# Shaping a Minibinder Around a Target Tryptophan

A tryptophan in a loop of 2-deoxy-D-gluconate 3-dehydrogenase offers a broad aromatic surface for a binder to lean on. Here it faces a three-helix minibinder of 63 residues. All structures and binding effects described are computed, not measured in a laboratory.

Target: MAASLFDLTRKTALVTGATKGIGQAMAVALAEAGADVIIIKGFSPENNTREAIEKAGRKCFSYQCNLGDKAAVARLISTVTAEHKNIDILVNAAGIQHRCDAENFPLEAYEDIMQVNLSATFTLCRDMGKYWIEHNMHDRKIINVASLCTFFGSVRIPAYSMSKGGVGQLTKALSNEWASKGINVNAIAPGYIATDMIRDTVTGDPMYLKSITDRIPAGHWGNPEDLKGPTVFLASRASAYITGEILTVDGGYHGR

Starting binder: MYWDDFSEEQKQQLRNAAGEDNTELFKDVLNAYGDLVEEPTEENKEKHERLAEEFIKKAQGEI

Structure prediction before any mutation:
Amino acid sequence: MAASLFDLTRKTALVTGATKGIGQAMAVALAEAGADVIIIKGFSPENNTREAIEKAGRKCFSYQCNLGDKAAVARLISTVTAEHKNIDILVNAAGIQHRCDAENFPLEAYEDIMQVNLSATFTLCRDMGKYWIEHNMHDRKIINVASLCTFFGSVRIPAYSMSKGGVGQLTKALSNEWASKGINVNAIAPGYIATDMIRDTVTGDPMYLKSITDRIPAGHWGNPEDLKGPTVFLASRASAYITGEILTVDGGYHGR
Amino acid sequence: MYWDDFSEEQKQQLRNAAGEDNTELFKDVLNAYGDLVEEPTEENKEKHERLAEEFIKKAQGEI
């Protein structure tokens, strides 16, 4: 009964950003719930993502696409649908970051962030949605990875904040257009994850590490595994009447 | 902020995120970062940068 609401047996998910971190956890969670998974990788190795999907008893397929390359992104959905006619779930989890004082922010880094985080997300949503609509396919799910920066800007990350604000509005706009066509479009906005804290410590960038940690009501950072349940929920029948939602998974940070 | 300022739960999250074999080096990076925040001297900046580079090299492919 309850398990059937979250069951993804016979579903196929397409997941970008799936080789590490949050995107890896999301891809693996979909497989553990019963979905076959198509992962999109850049130039990085798959790490253990394929192995973890196959250990869950599901099929893993992979395609290479540099999400910074507009032409590659424009071909990706048609390439994948040529071999996989029934994709049920699209997850846009790829993202990049650059930290710099706003008055010195490099335009090339700005362009890279906007392309990977926002333009590629739009293009993949558009092309996947077009395929579903043209083939009269229903009960389809898009899950975008937003950010707390969807809701508020943060110091030294103006381009990232812009890109994630854009993902939030894209999620709402596509939901409004496609809900009546059987396509739900939602986002997950992760809070501060332990891997973020490692990275910030190593780069020497965030002078506010203690203040950020002290502001999380849960009293601890999230882990990539904390995104697993929300991902399966938004991908499954359990969220059938949820669309246009940006779900915070943040230990209470945003809800303060 | 130094390693010993974190709760045991937070320490375990950091161990998991850094990788068990990399944790001792990460502690050194974090404590050098704490020193840099408390006293932003060139010496403290160089120490943090050196340890951070060592950590990245050791942990590459694990984080």

That tryptophan is Trp221. Residues numbered above 63 belong to the target, and lower numbers are the binder's unless stated otherwise. Each trial edits the best design so far, called the parent, and is compared with it.

## The three-helix face

Problem: In helix 1, Gln13 lies against Trp221 and hydrogen-bonds to its backbone, while Ala17 touches Ala194, Thr195 and Ile198. Does predicted binding survive Q13V and A17S intact?

Solution: No, it weakens sharply, and no reliable pose emerges. Valine cannot make that side-chain hydrogen bond, and serine brings a hydroxyl to a largely nonpolar spot. Either could be responsible.

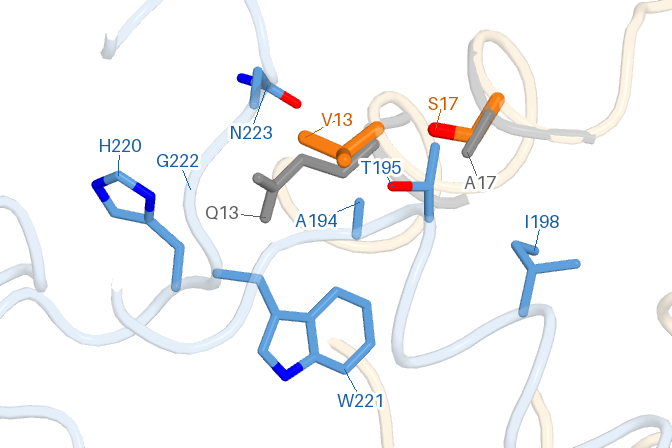
Q13V and A17S on the parent's pose near Ile198 and Trp221, with old side chains gray, new ones orange and target residues blue. The close-ups each come from a single predicted structure, whose polar contacts are dashed; a bond that most other predictions lack is treated as absent in the text.

Problem: Leu30 in helix 2 touches Thr201, and Phe55 in helix 3 covers Ile198 and Val202. True or false: with L30V and F55L, predicted binding falls below the parent's.

Solution: True, by a wide margin. The binder's placement becomes uncertain. Both side chains shrink, which may leave hydrophobic surface uncovered.

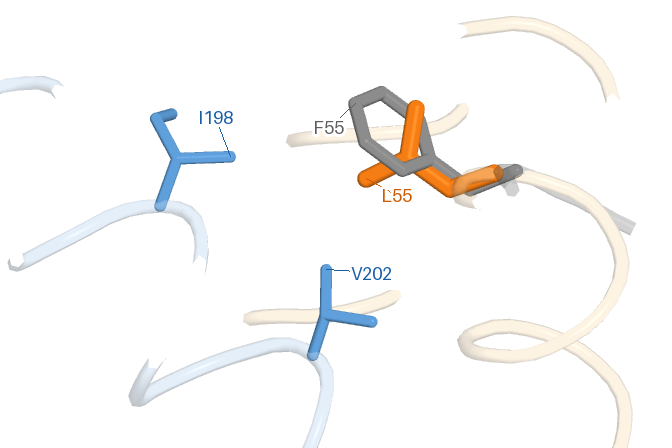
F55L on the parent's pose, beside Ile198 and Val202.

Problem: Phe26 in helix 2 meets Ile198 and Thr201, and Ala52 in helix 3 meets Val202. Does the F26V, A52W variant lose predicted affinity?

Solution: Yes, a great deal, and it has no dependable pose. Removing one ring may open a gap, while adding another may crowd Val202.

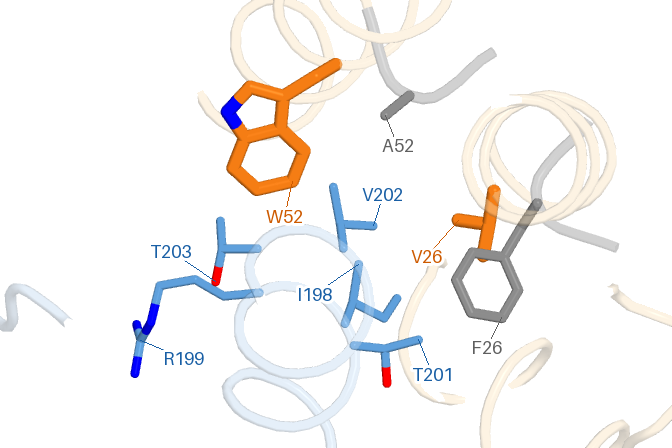
F26V and A52W near Ile198, Thr201 and Val202.

Problem: Tyr33 in helix 2 rests on Gly204 and Pro206, and Ala52 on Val202. Does modelled binding survive Y33L and A52R intact?

Solution: No, it weakens, leaving the pose unresolved. A long, charged arginine seems ill suited to a snug spot against valine, though the two edits cannot be separated.

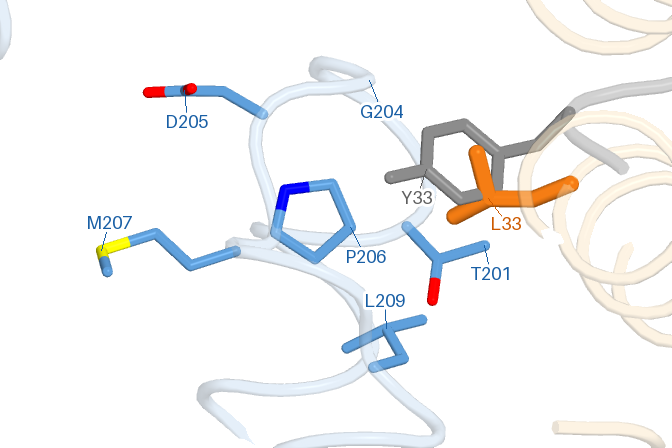
Y33L near Thr201, Gly204 and Pro206.

Problem: Gln13 bonds to the Trp221 backbone, and Val29 in helix 2 touches Val202. True or false: with Q13M and V29T, the binder is expected to bind less well.

Solution: True, far less well, with no trustworthy pose. Methionine, like valine earlier, gives up the hydrogen bond, but threonine's added polarity beside Val202 could also matter.

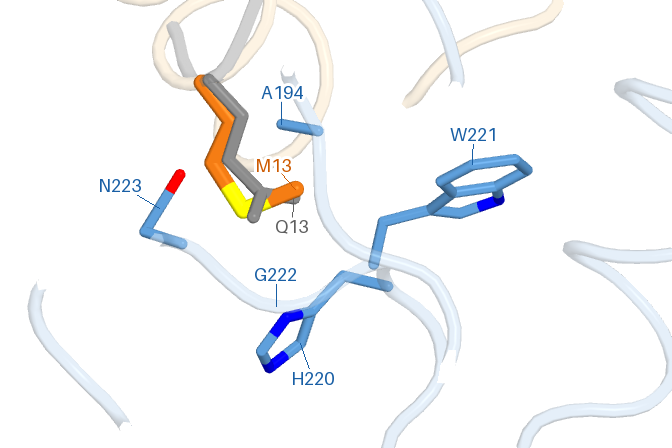
Q13M near His220, Trp221 and Asn223.

Problem: Leu14 in helix 1 spans Ile198 and Trp221, and Ala52 touches Val202. Does the L14V, A52I variant lose computed affinity?

Solution: Yes, affinity is lost, and the pose shifts. Ile52 still meets Val202, but Val14 reaches only Ile198. Phe6 and Gln10 also leave Trp221, and new contacts with Pro206 and Val202 apparently fail to compensate. Valine may be too short, or isoleucine too bulky.

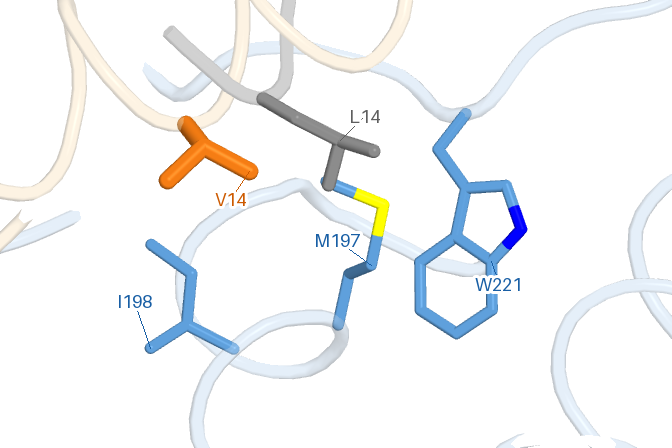
L14V near Met197, Ile198 and Trp221.

## The chain ends and neighboring helices

Problem: Ile63, the binder's last residue, only grazes Ile198. Does predicted binding survive I63M intact?

Solution: Yes, essentially intact, though the parent is kept. Met63 finds no lasting contact, while Phe6 and Leu14 pick up Met197. The tip of the chain probably contributes little.

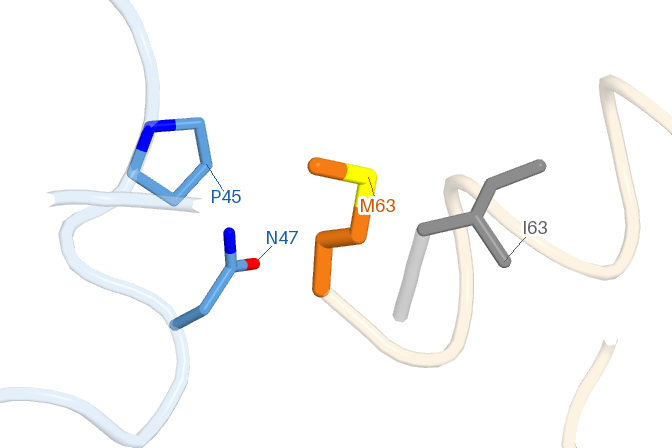
I63M, with the parent laid onto the new pose, near the target's Pro45 and Asn47.

Problem: Gln10 in helix 1 lies against Trp221, and Leu30 against Thr201. True or false: with Q10L and L30F, modelled binding no longer matches the parent's.

Solution: True, the variant is predicted to bind less well, and its pose is uncertain. Extra hydrophobicity is evidently not enough. Either new shape may fit poorly.

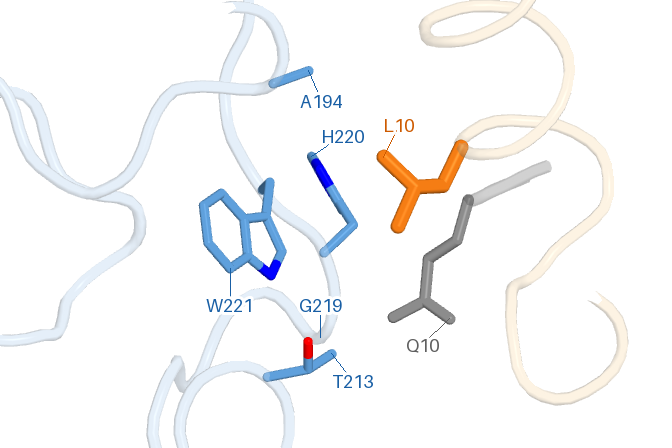
Q10L near Gly219, His220 and Trp221.

Problem: Phe55 covers Ile198 and Val202. Does the F55T variant lose predicted affinity?

Solution: Yes, heavily, and no convincing pose remains. This single edit shows that the position matters: small, polar threonine probably cannot cover those branched hydrocarbon side chains as a phenyl ring does.

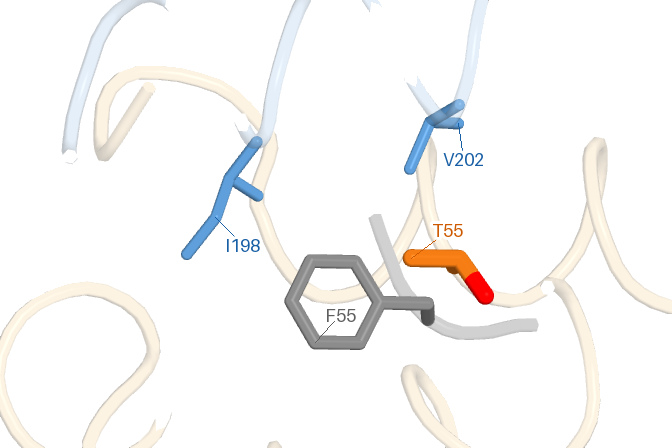
F55T beside Ile198 and Val202.

Problem: Phe6, in the loop before helix 1, leans on Trp221. Does computed binding survive F6M intact?

Solution: No, it weakens, and the binder cannot be placed reliably. Methionine is hydrophobic but flexible, so a flat, rigid ring likely suits the tryptophan better.

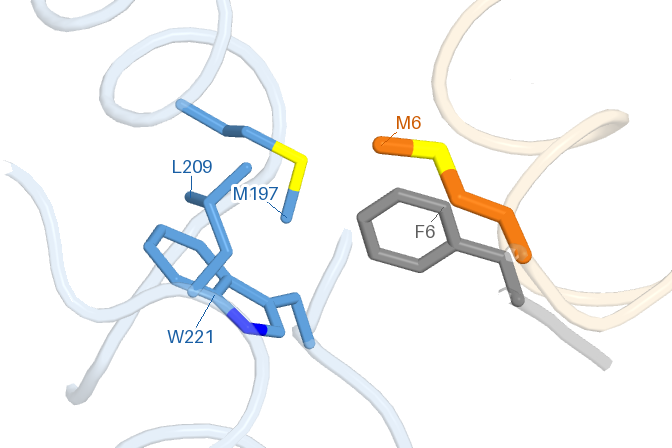
F6M near Met197, Leu209 and Trp221.

Problem: Gly61 and Glu62, in the binder's tail, have no persistent target contacts. True or false: with G61F and E62V, predicted binding drops.

Solution: False; it improves, and this variant becomes the parent. Phe61 settles against Ile198 and Arg199, Val62 touches the target's Lys20, and Tyr33 gains Thr201. The tail probably extends the hydrophobic interface, although neither edit can claim the credit alone.

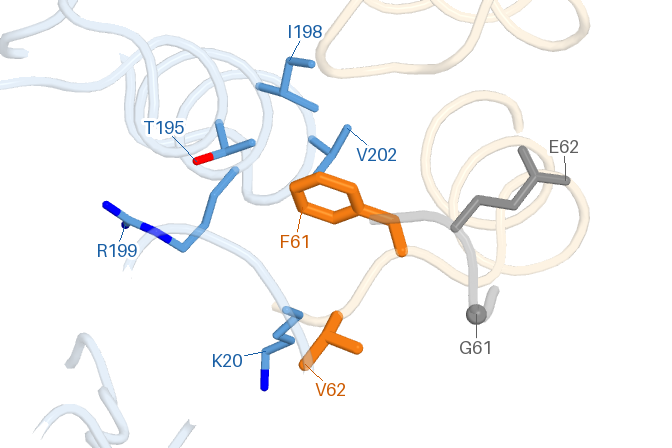
G61F and E62V, with the previous parent laid onto the new pose, near the target's Lys20, Ile198 and Arg199.

Problem: Tyr2, at the other end of the chain, makes no regular contact with the target. Does the Y2R variant lose expected affinity?

Solution: Yes, affinity is lost. Arg2 makes no regular contact either. Phe61 trades Ile198 for the target's Pro45, Met1 leaves Lys210, and Tyr33 leaves Thr201. The effect looks indirect, and the contacts do not reveal its cause.

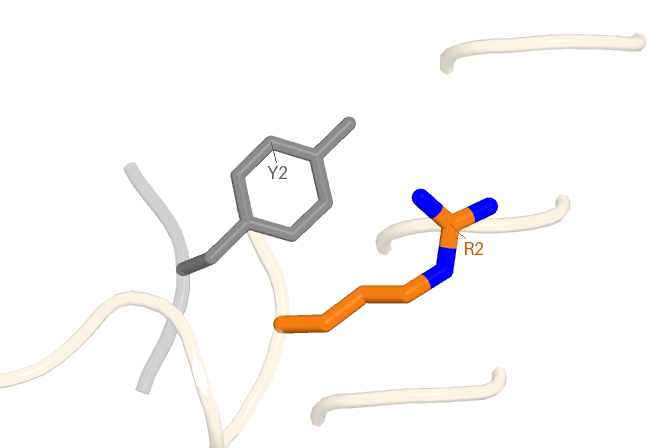
Y2R, with no target residue close enough to draw.

## The His220 loop and the Met197 helix

Problem: Glu9 in helix 1 touches His220. Does predicted binding survive E9Y intact?

Solution: Yes, and it improves, so E9Y joins the parent. Tyr9 keeps the His220 contact and adds a hydrogen bond to Asn223. Tyrosine plausibly suits this polar edge by offering both a ring for packing and a hydroxyl for bonding.

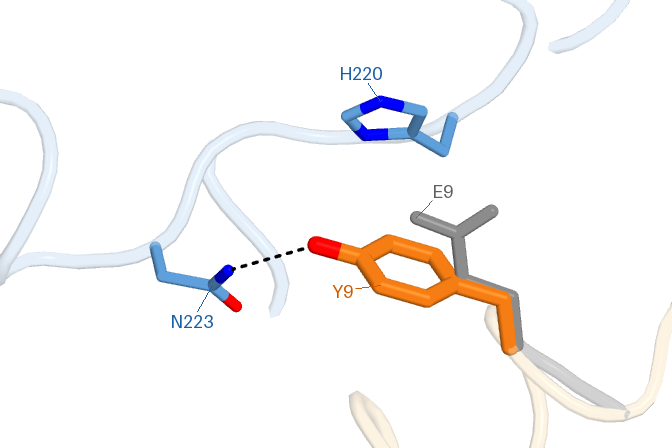
E9Y beside His220 and Asn223.

Problem: Tyr9 engages His220 and Asn223, while Phe55 covers Ile198 and Val202. True or false: with Y9E and F55Y, the binder is modelled to bind less well.

Solution: True. Glu9 retains His220 but loses the Asn223 bond, and Tyr55 keeps both hydrophobic partners. Elsewhere, Met197 contacts appear and Tyr33 leaves Thr201. Undoing E9Y could explain the decline, so the effect of the hydroxyl at position 55 remains unclear.

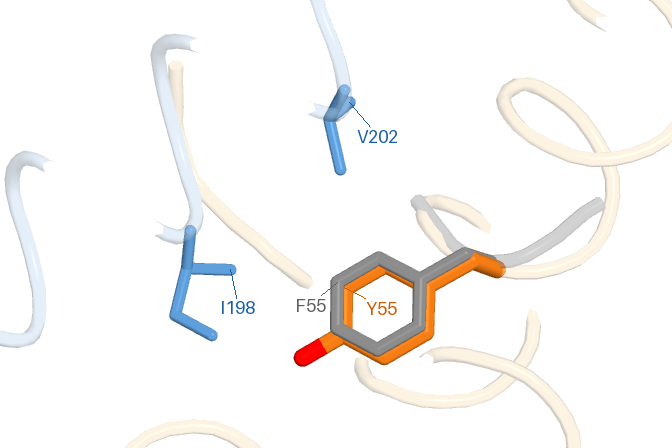
F55Y beside Ile198 and Val202.

Problem: In this parent, Leu14 touches Trp221. Tyr33 lies along Thr201, Gly204, Asp205, Pro206 and Leu209, bonding to the Asp205 backbone. Does the L14I, Y33L variant lose predicted affinity?

Solution: No, it gains affinity, and both edits are carried forward. Ile14 touches Met197 as well as Trp221, and Phe6, Phe26 and Leu30 also reach Met197. Leu33 keeps Thr201, Gly204 and Pro206. Closer packing around the methionine may outweigh the lost hydrogen bond. Y33L's earlier setback may therefore have come from A52R, although the parent has since changed.

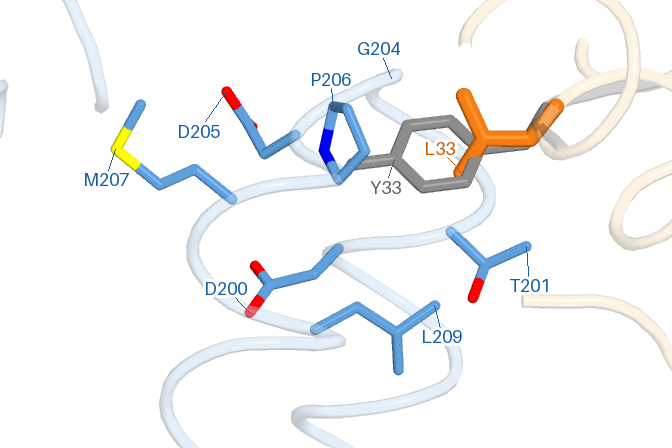
Y33L near Thr201, Gly204, Asp205 and Pro206.

Problem: Phe26 contacts Met197, Ile198 and Thr201, and Leu33 contacts Thr201, Gly204 and Pro206. Does computed binding survive F26Y and L33A intact?

Solution: No, it weakens greatly. Tyr26 bonds to Thr201 but loses Met197, and Ala33 retains only Pro206. Gln10 gains a bond to the Gly219 backbone, while Tyr9 and Gln13 lose their hold on Asn223, and Ala17 leaves Ile198. The new hydrogen bonds apparently cannot repay these losses.

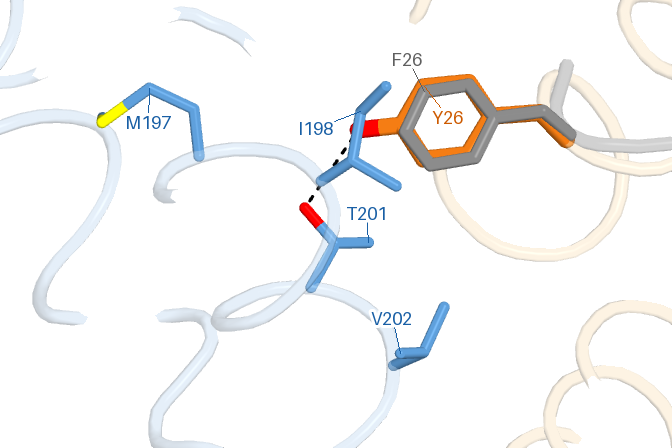
F26Y near Met197, Ile198 and Thr201.

## What the target wants

The best design carries E9Y, L14I, Y33L, G61F and E62V. It is predicted to bind far better than the starting binder, with a confidently modelled interface.

Final binder: MYWDDFSEYQKQQIRNAAGEDNTELFKDVLNALGDLVEEPTEENKEKHERLAEEFIKKAQFVI

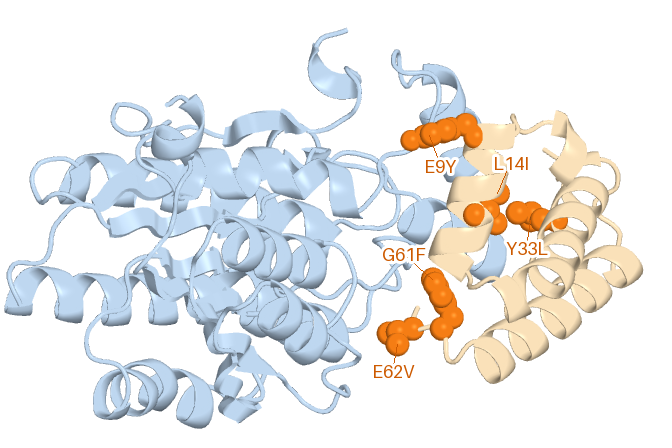
The final complex, with the target pale blue, the binder pale orange and the changed side chains as orange spheres.

The predictions favor a well-fitted hydrophobic face over Met197, Ile198, Val202 and Trp221. Phe6 and Phe55 have the clearest support as rings worth keeping. Paired edits give more tentative support to Phe26, to Ile14, Val29, Leu30 and Leu33 as aliphatic packing residues, and to small alanines at positions 17 and 52. A hydrophobic tail, with Phe61 against Ile198 and Arg199, appears to extend that face.

At the edges, the predictions favor specific polar partners: Tyr9 for Asn223, and Gln13 for Asn223 and the Trp221 backbone. His48 also bonds to the Thr201 backbone, though no trial tests it.

They argue against replacing the key rings with small or flexible side chains, enlarging position 52, removing the amide at position 13, or putting arginine at position 2. A new hydrogen bond looks most useful when the packing around it is preserved.